# Fitting a nanobody to a charged and nonpolar site on a Phytophthora avirulence protein

A surface that mixes charged and nonpolar groups poses a chemical problem: a binder must cover the nonpolar parts without stranding the polar groups it takes out of water. The site studied here, on an avirulence protein from Phytophthora megakarya, sets methionine and tryptophan among acidic and basic side chains, in helices and adjoining loops. The binder is a 121-residue nanobody whose variable loops are CDR1, CDR2 and CDR3. All structures and binding outcomes here are computational predictions, not measured results.

Target sequence, which may be one domain of the protein: MRLKNTSVKLKENRSLLEWLKYTEAYAWPRGKTLDRLTEVAPEKEVAIFLQGLKNVPSMKTIGHKLQLAQFEQWWRMDMTSHDLAKSLGILKISESMGTEKSILFFEYRLFLLKKALPSTP

Starting nanobody: DVQLQESGGGSVQAGGSLTLSCTASGLVYEISAMGWYRQAPGKERELIATIRKGGRTNYKDSVQGRFIITRDNTGDNTKSTVTLQMNRLKPEDTAVYYCNTGLYFSKLQTWGQGTRVTVSS

Residues are numbered sequentially along each chain, without an antibody numbering scheme. Every replacement is in the binder, and each variant is built on and compared with the baseline, the best design so far.

## 1. Y104A

The CDR3 replacement Y104A scores below the baseline. Tyr104 lies against the target's Met77, Asp78, Met79 and Asp83, and hydrogen bonds to Asp83 and the Asp78 backbone. Tyrosine suits such a patch because it combines a ring that covers methionines with a polar hydroxyl. Alanine offers neither, which probably explains why the model can no longer place the binder reliably.

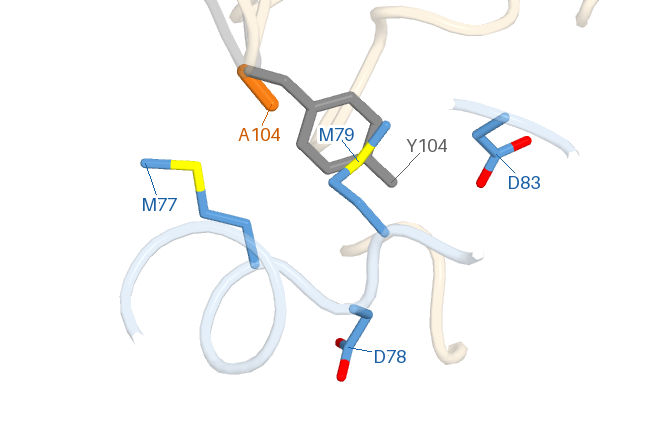
Y104A beside target Met77, Asp78, Met79 and Asp83, with the old side chain gray, the new one orange and target residues blue. Throughout, dashed lines are the polar contacts of just the one model drawn; the text follows the consensus of the predictions, so the two can differ.

## 2. S32L and F105Y

Together, S32L in CDR1 and F105Y in CDR3 are strongly disfavored by the calculation. Ser32 rests on the target's Met77, while Phe105 sits among target Glu43, Lys44, Trp74, Met79, Leu84 and Ser87. Leucine adds bulk, and tyrosine brings a hydroxyl into partly nonpolar surroundings. Either could disturb the fit, but no dependable pose emerges and their effects cannot be separated.

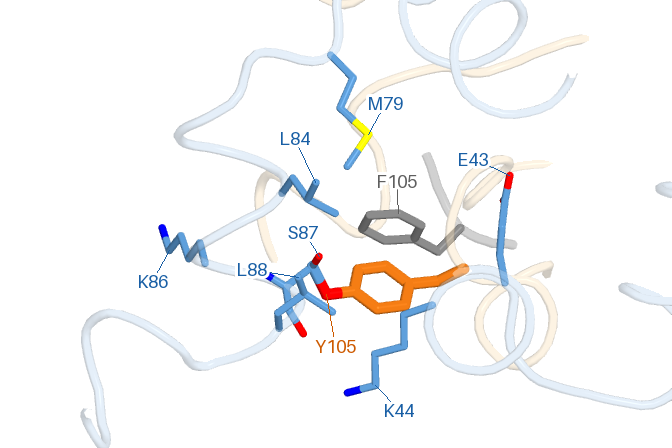
F105Y with target Glu43, Lys44, Met79, Leu84 and Ser87 among the surrounding residues.

## 3. G54S

G54S, in CDR2, scores about level with the baseline. Gly54 only grazes the target's Asp78, whereas serine rests against it and forms a hydrogen bond. Elsewhere, the salt bridge from binder Lys107 to target Asp35 disappears. The changes may cancel, or the new bond may be worth little more than the bonds to water it replaces. Glycine stays.

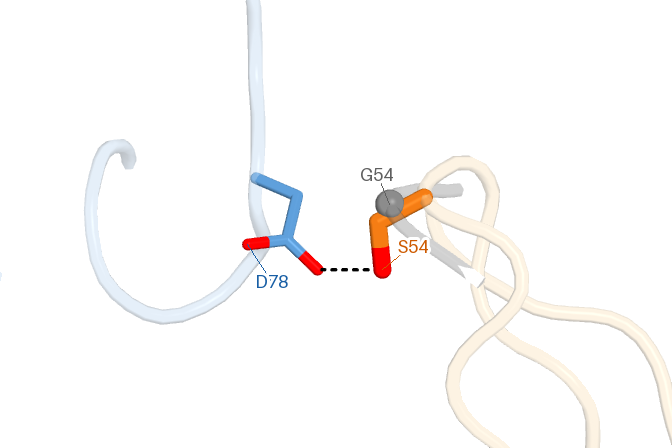
G54S next to target Asp78.

## 4. Y29G and S106G

Combining Y29G in CDR1 with S106G in CDR3 is computed to be unfavorable. In the baseline, Tyr29 leans on the target's Lys86 and Ser106 just brushes target Glu43. The variant's placement is uncertain. Glycine removes both side chains and allows more backbone motion, so lost packing and looser loops are both plausible causes.

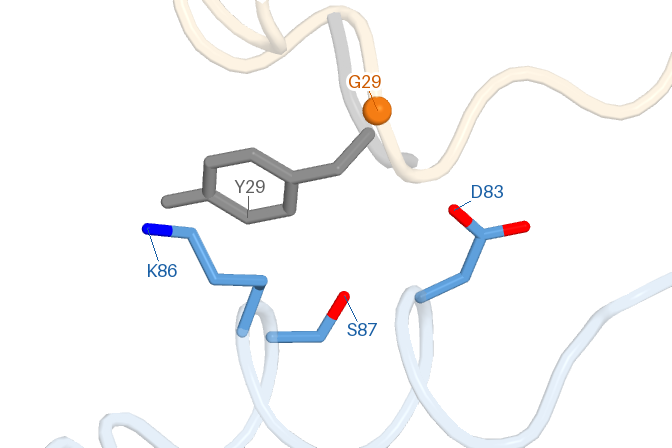
Y29G laid onto the earlier design's pose, near target Asp83, Lys86 and Ser87.

## 5. G102Q and L103G

The calculation favors the CDR3 pair G102Q and L103G. Position 102 makes no persistent target contact as either glycine or glutamine, and position 103 only skims target Met77 before and after. Binder Glu30 gains a hydrogen bond to target Ser87, but the replaced residues' own contacts do not explain the gain. Shifting the glycine along the loop may allow a better conformation. Both replacements enter the baseline.

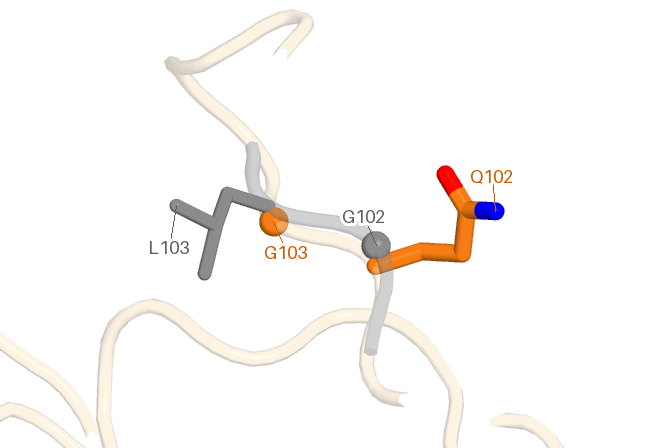
L103G and G102Q, with no target residue close enough to be drawn.

## 6. Y104D and F105I

A variant carrying Y104D and F105I scores far below the baseline. It removes both aromatic rings from this stretch of CDR3 and has no reliable pose. Aspartate would bring negative charge toward the target's Asp78 and Asp83, where tyrosine made hydrogen bonds. Isoleucine is nonpolar, but its branched shape may not reproduce the fit of Phe105 against target Trp74 and Met79. Either replacement could be responsible.

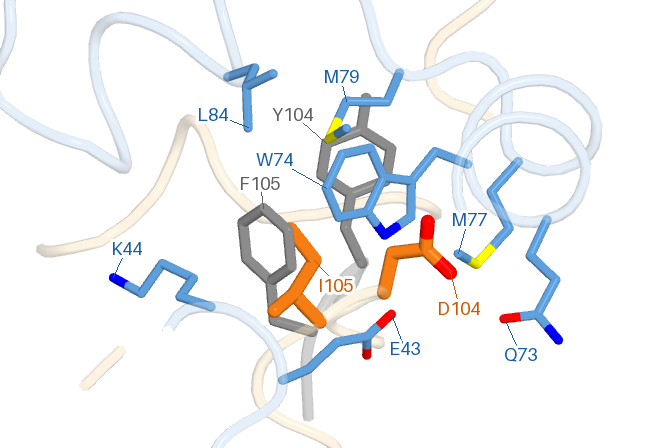
Y104D and F105I laid onto the earlier design's pose, near target Lys44, Trp74, Met77 and Met79.

## 7. K53S

On its own, K53S in CDR2 is disfavored by the calculation. Lys53 forms a salt bridge with the target's Asp83, while the short, neutral serine makes only marginal contact with target Asp78 and Asp83. Binder Glu30 also loses its hydrogen bond to target Ser87, and binder Phe105 its packing against target Glu43. The lysine's charge and reach appear to help seat the wider interface.

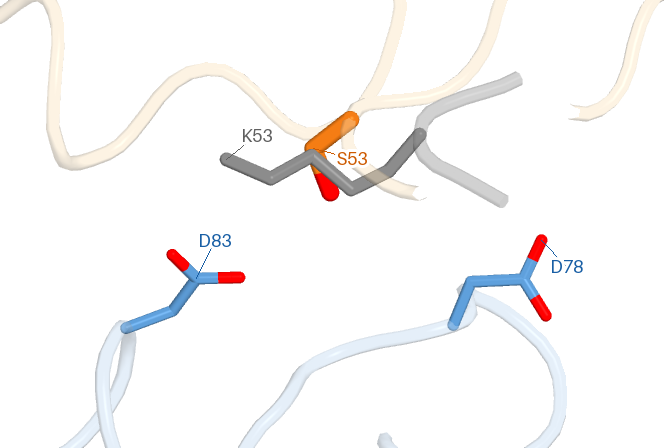
K53S near target Asp78 and Asp83.

## 8. Y29V and G54H

With Y29V and G54H, the score is essentially unchanged. Tyr29 now covers the target's Lys86 and Ser87, but valine reaches only Lys86. His54 meets target Thr80 and hydrogen bonds to target Asp83, and binder Arg56 gains a salt bridge to target Asp78. Against this, binder Glu30 loses its hold on Ser87 and binder Tyr104 its packing on Asp78. Gains and losses seem to balance, and neither replacement is kept.

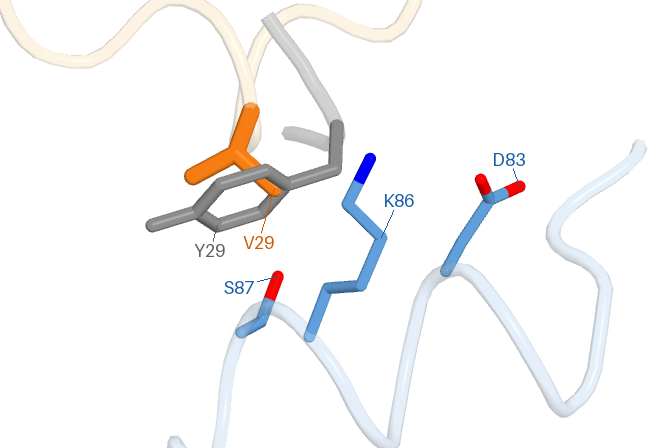
Y29V beside target Asp83, Lys86 and Ser87.

## 9. Y29F and F105W

The pair Y29F and F105W scores below the baseline. Phe29 still lies against the target's Lys86 and Ser87. Trp105 keeps the neighbors of Phe105 and also reaches target Leu84, which this baseline's phenylalanine does not. The hydrogen bond from binder Glu30 to target Ser87 is lost. Touching more residues evidently does not guarantee a better prediction, though the cost cannot be assigned to either ring.

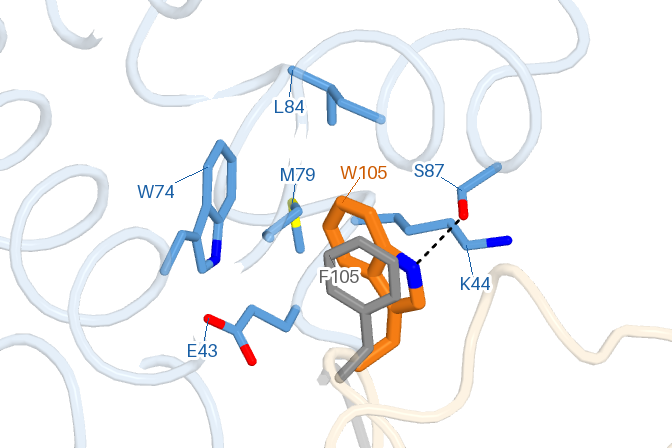
F105W among target Glu43, Lys44, Trp74, Met79, Leu84 and Ser87.

## 10. S106N

S106N, in CDR3, is strongly favored by the calculation. Ser106 has no lasting contact with the target in this baseline. Asn106 hydrogen bonds to the backbone of target Thr38, Ala41 and Glu43, nestles against Pro42 and Glu43, and bonds to Glu43 through its own backbone as well.

Asparagine reaches farther than serine, and its amide can both donate and accept hydrogen bonds. That probably suits this meeting of helix and loop, where backbone groups are available as partners. The replacement joins the baseline.

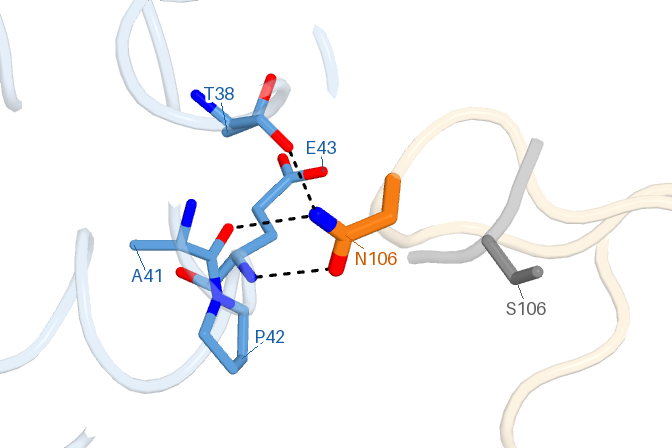
S106N beside target Thr38, Ala41, Pro42 and Glu43.

## 11. E30S and N106S

Making E30S in CDR1 together with N106S is computed to be highly unfavorable. Glu30 forms a salt bridge with the target's Lys44 and a hydrogen bond with target Ser87, and serine lacks its charge and length. N106S undoes the previous gain by removing the amide that engages the target backbone. No trustworthy pose remains. That reversal could explain much of the drop, so the separate value of Glu30 is uncertain.

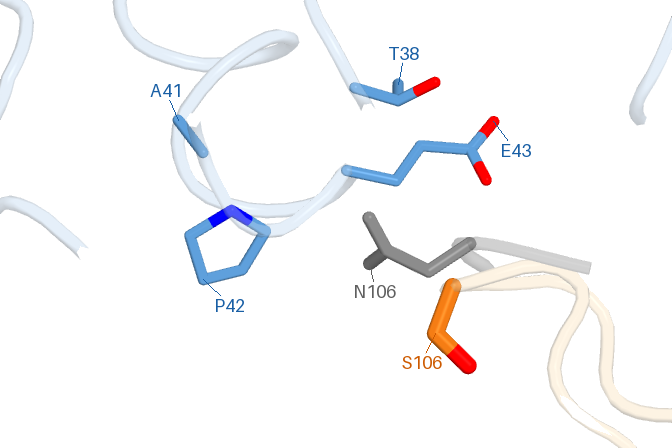
N106S near target Thr38, Ala41, Pro42 and Glu43.

## 12. S32T

S32T alone scores far below the baseline. Ser32 sits against the target's Met77, and threonine retains the hydroxyl while adding just a methyl group, yet the model cannot settle on a pose. The branch may crowd the methionine or disturb CDR1 itself. Tight space would also fit the earlier variant containing Leu32, although that one carried a second replacement.

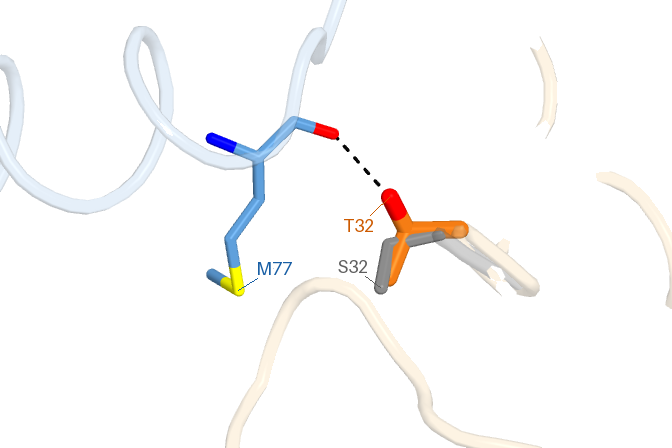
S32T next to target Met77.

## 13. Y29L and S32G

The calculation strongly disfavors the CDR1 pair Y29L and S32G. Leucine replaces the ring lying over the target's Lys86 and Ser87, glycine removes the side chain next to target Met77, and the pose becomes uncertain. Crowding cannot explain a cost from glycine. If position 32 contributes here, it may need serine's particular size and hydroxyl, but Leu29 could also be the cause.

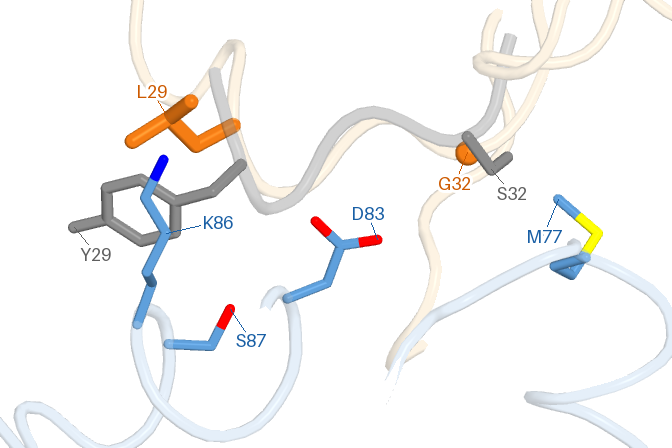
Y29L and S32G with target Met77, Asp83, Lys86 and Ser87.

## 14. Y104R and F105Q

Y104R with F105Q is computed to be very unfavorable. Arginine might seem a match for the target's Asp78 and Asp83, but Tyr104 also covers target Met77 and Met79. Glutamine puts a polar amide where Phe105 meets target Trp74 and Met79. No convincing pose is found, which suggests that complementary charge cannot make up for losing both rings.

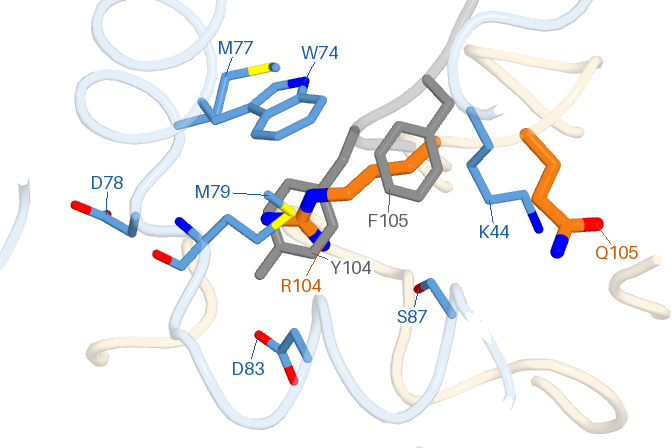
Y104R and F105Q laid onto the earlier design's pose, near target Trp74, Met77, Asp78, Met79 and Asp83.

## 15. Y29F

Made singly, Y29F scores below the baseline. Phenylalanine lies against the target's Lys86 and Ser87 just as tyrosine does, so the contacts do not explain the cost of removing the hydroxyl. The result also bears on variant 9: Y29F may have caused that decline, leaving the effect of Trp105 unresolved.

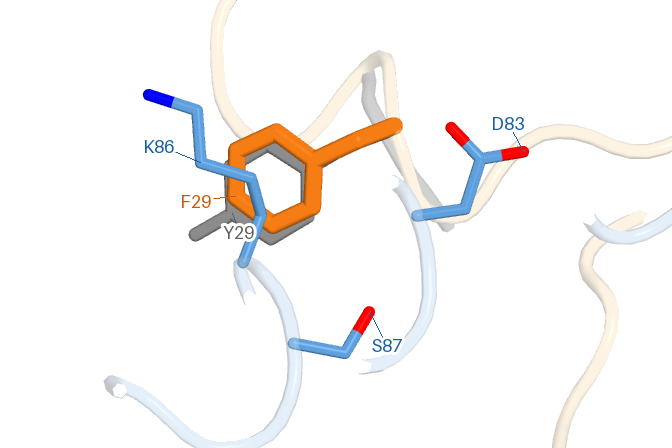
Y29F beside target Asp83, Lys86 and Ser87.

## 16. F105Q and N106K

The variant with F105Q and N106K is heavily disfavored by the calculation. It gives up both the ring against target Trp74 and Met79 and the amide that bonds to the target backbone at Thr38, Ala41 and Glu43. Lysine could in principle pair with Glu43, but is long, flexible and unable to accept hydrogen bonds through its side chain. With no reliable pose, the two losses cannot be weighed separately.

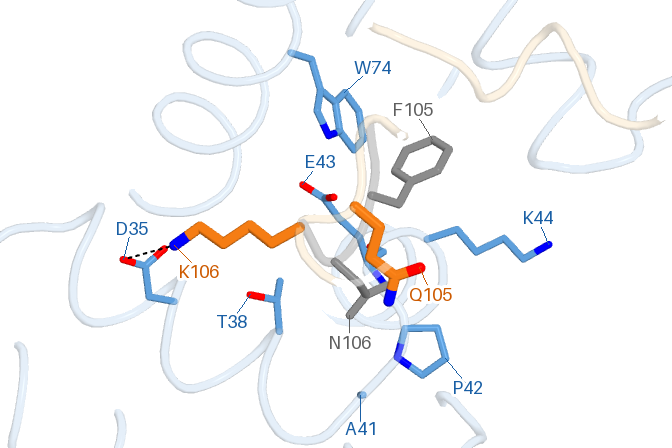
F105Q and N106K near target Thr38, Ala41, Pro42, Glu43, Lys44 and Trp74.

## 17. R56S and L108K

R56S in CDR2 and L108K in CDR3 together score above the baseline. Neither position keeps a regular contact with the target before or after, so direct interactions do not account for the result. The pair moves a positive charge between loops and removes a nonpolar side chain, perhaps altering loop shape or longer-range electrostatics. Both are carried forward, without individual credit.

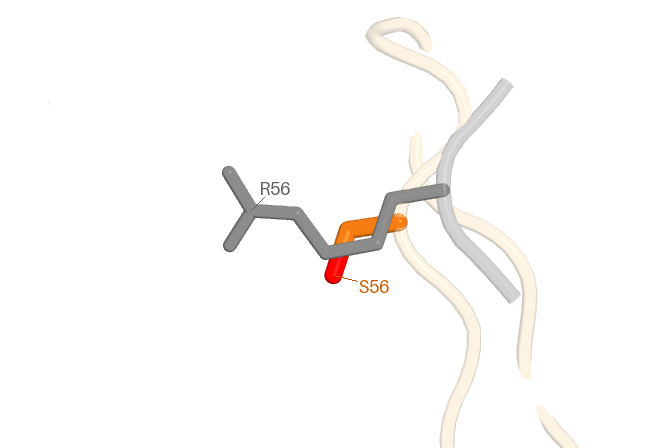
R56S, with no target residue near enough to be drawn.

## 18. K53R and Y104H

K53R combined with Y104H scores far below the baseline. Arginine keeps the charge with which Lys53 pairs with the target's Asp83, but changes its shape. Histidine is smaller and more polar than Tyr104, and may fail to cover target Met77 and Met79 while reaching Asp83. The pose is uncertain. Earlier results cast suspicion on position 104, although Arg53 is untested alone.

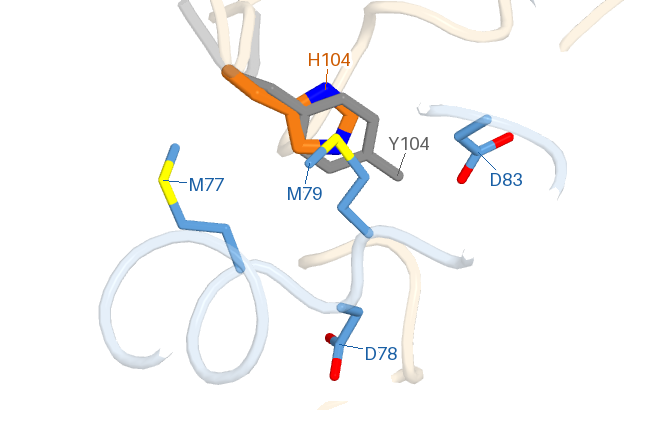
Y104H beside target Met77, Asp78, Met79 and Asp83.

## The resulting design

Variant 17 is the best overall, carrying R56S, G102Q, L103G, S106N and L108K. It scores far above the starting nanobody, and its interface is predicted with confidence.

Final sequence: DVQLQESGGGSVQAGGSLTLSCTASGLVYEISAMGWYRQAPGKERELIATIRKGGSTNYKDSVQGRFIITRDNTGDNTKSTVTLQMNRLKPEDTAVYYCNTQGYFNKKQTWGQGTRVTVSS

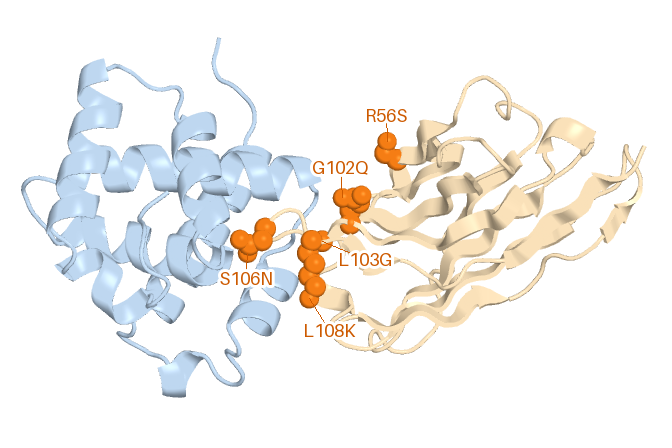
The whole final complex, with the target pale blue, the binder pale orange and side chains that differ from the start as orange spheres.

## What this target wants from a binder

The predictions favor a CDR3 with two aromatic rings followed by a short amide. Tyr104 covers the target's Met77 and Met79 while bonding to Asp83 and the Asp78 backbone. Phe105 fits against target Trp74 and Met79, alongside Glu43, Lys44 and Ser87. Asn106 engages the target backbone at Thr38, Ala41 and Glu43, and gives the clearest gain from a single replacement.

Around this core, the modelled interface pairs opposite charges: binder Lys53 with target Asp83, binder Arg52 with target Asp78, and binder Glu30 with target Lys44. Only Lys53 is tested alone. In CDR1, the calculation prefers tyrosine to phenylalanine at position 29, over target Lys86 and Ser87. It also prefers serine at position 32, even though that residue is not among the final design's main contacts. Position 54 appears more tolerant, and positions with little target contact can still matter.

The predictions argue against removing the rings at 104 and 105, shortening Lys53 to serine, giving up Asn106 or enlarging Ser32, though much of the evidence at 105 comes from paired replacements. Extra contacts alone are a poor guide, since the calculation favors side chains whose shape and polarity fit the site while leaving the existing interactions in place.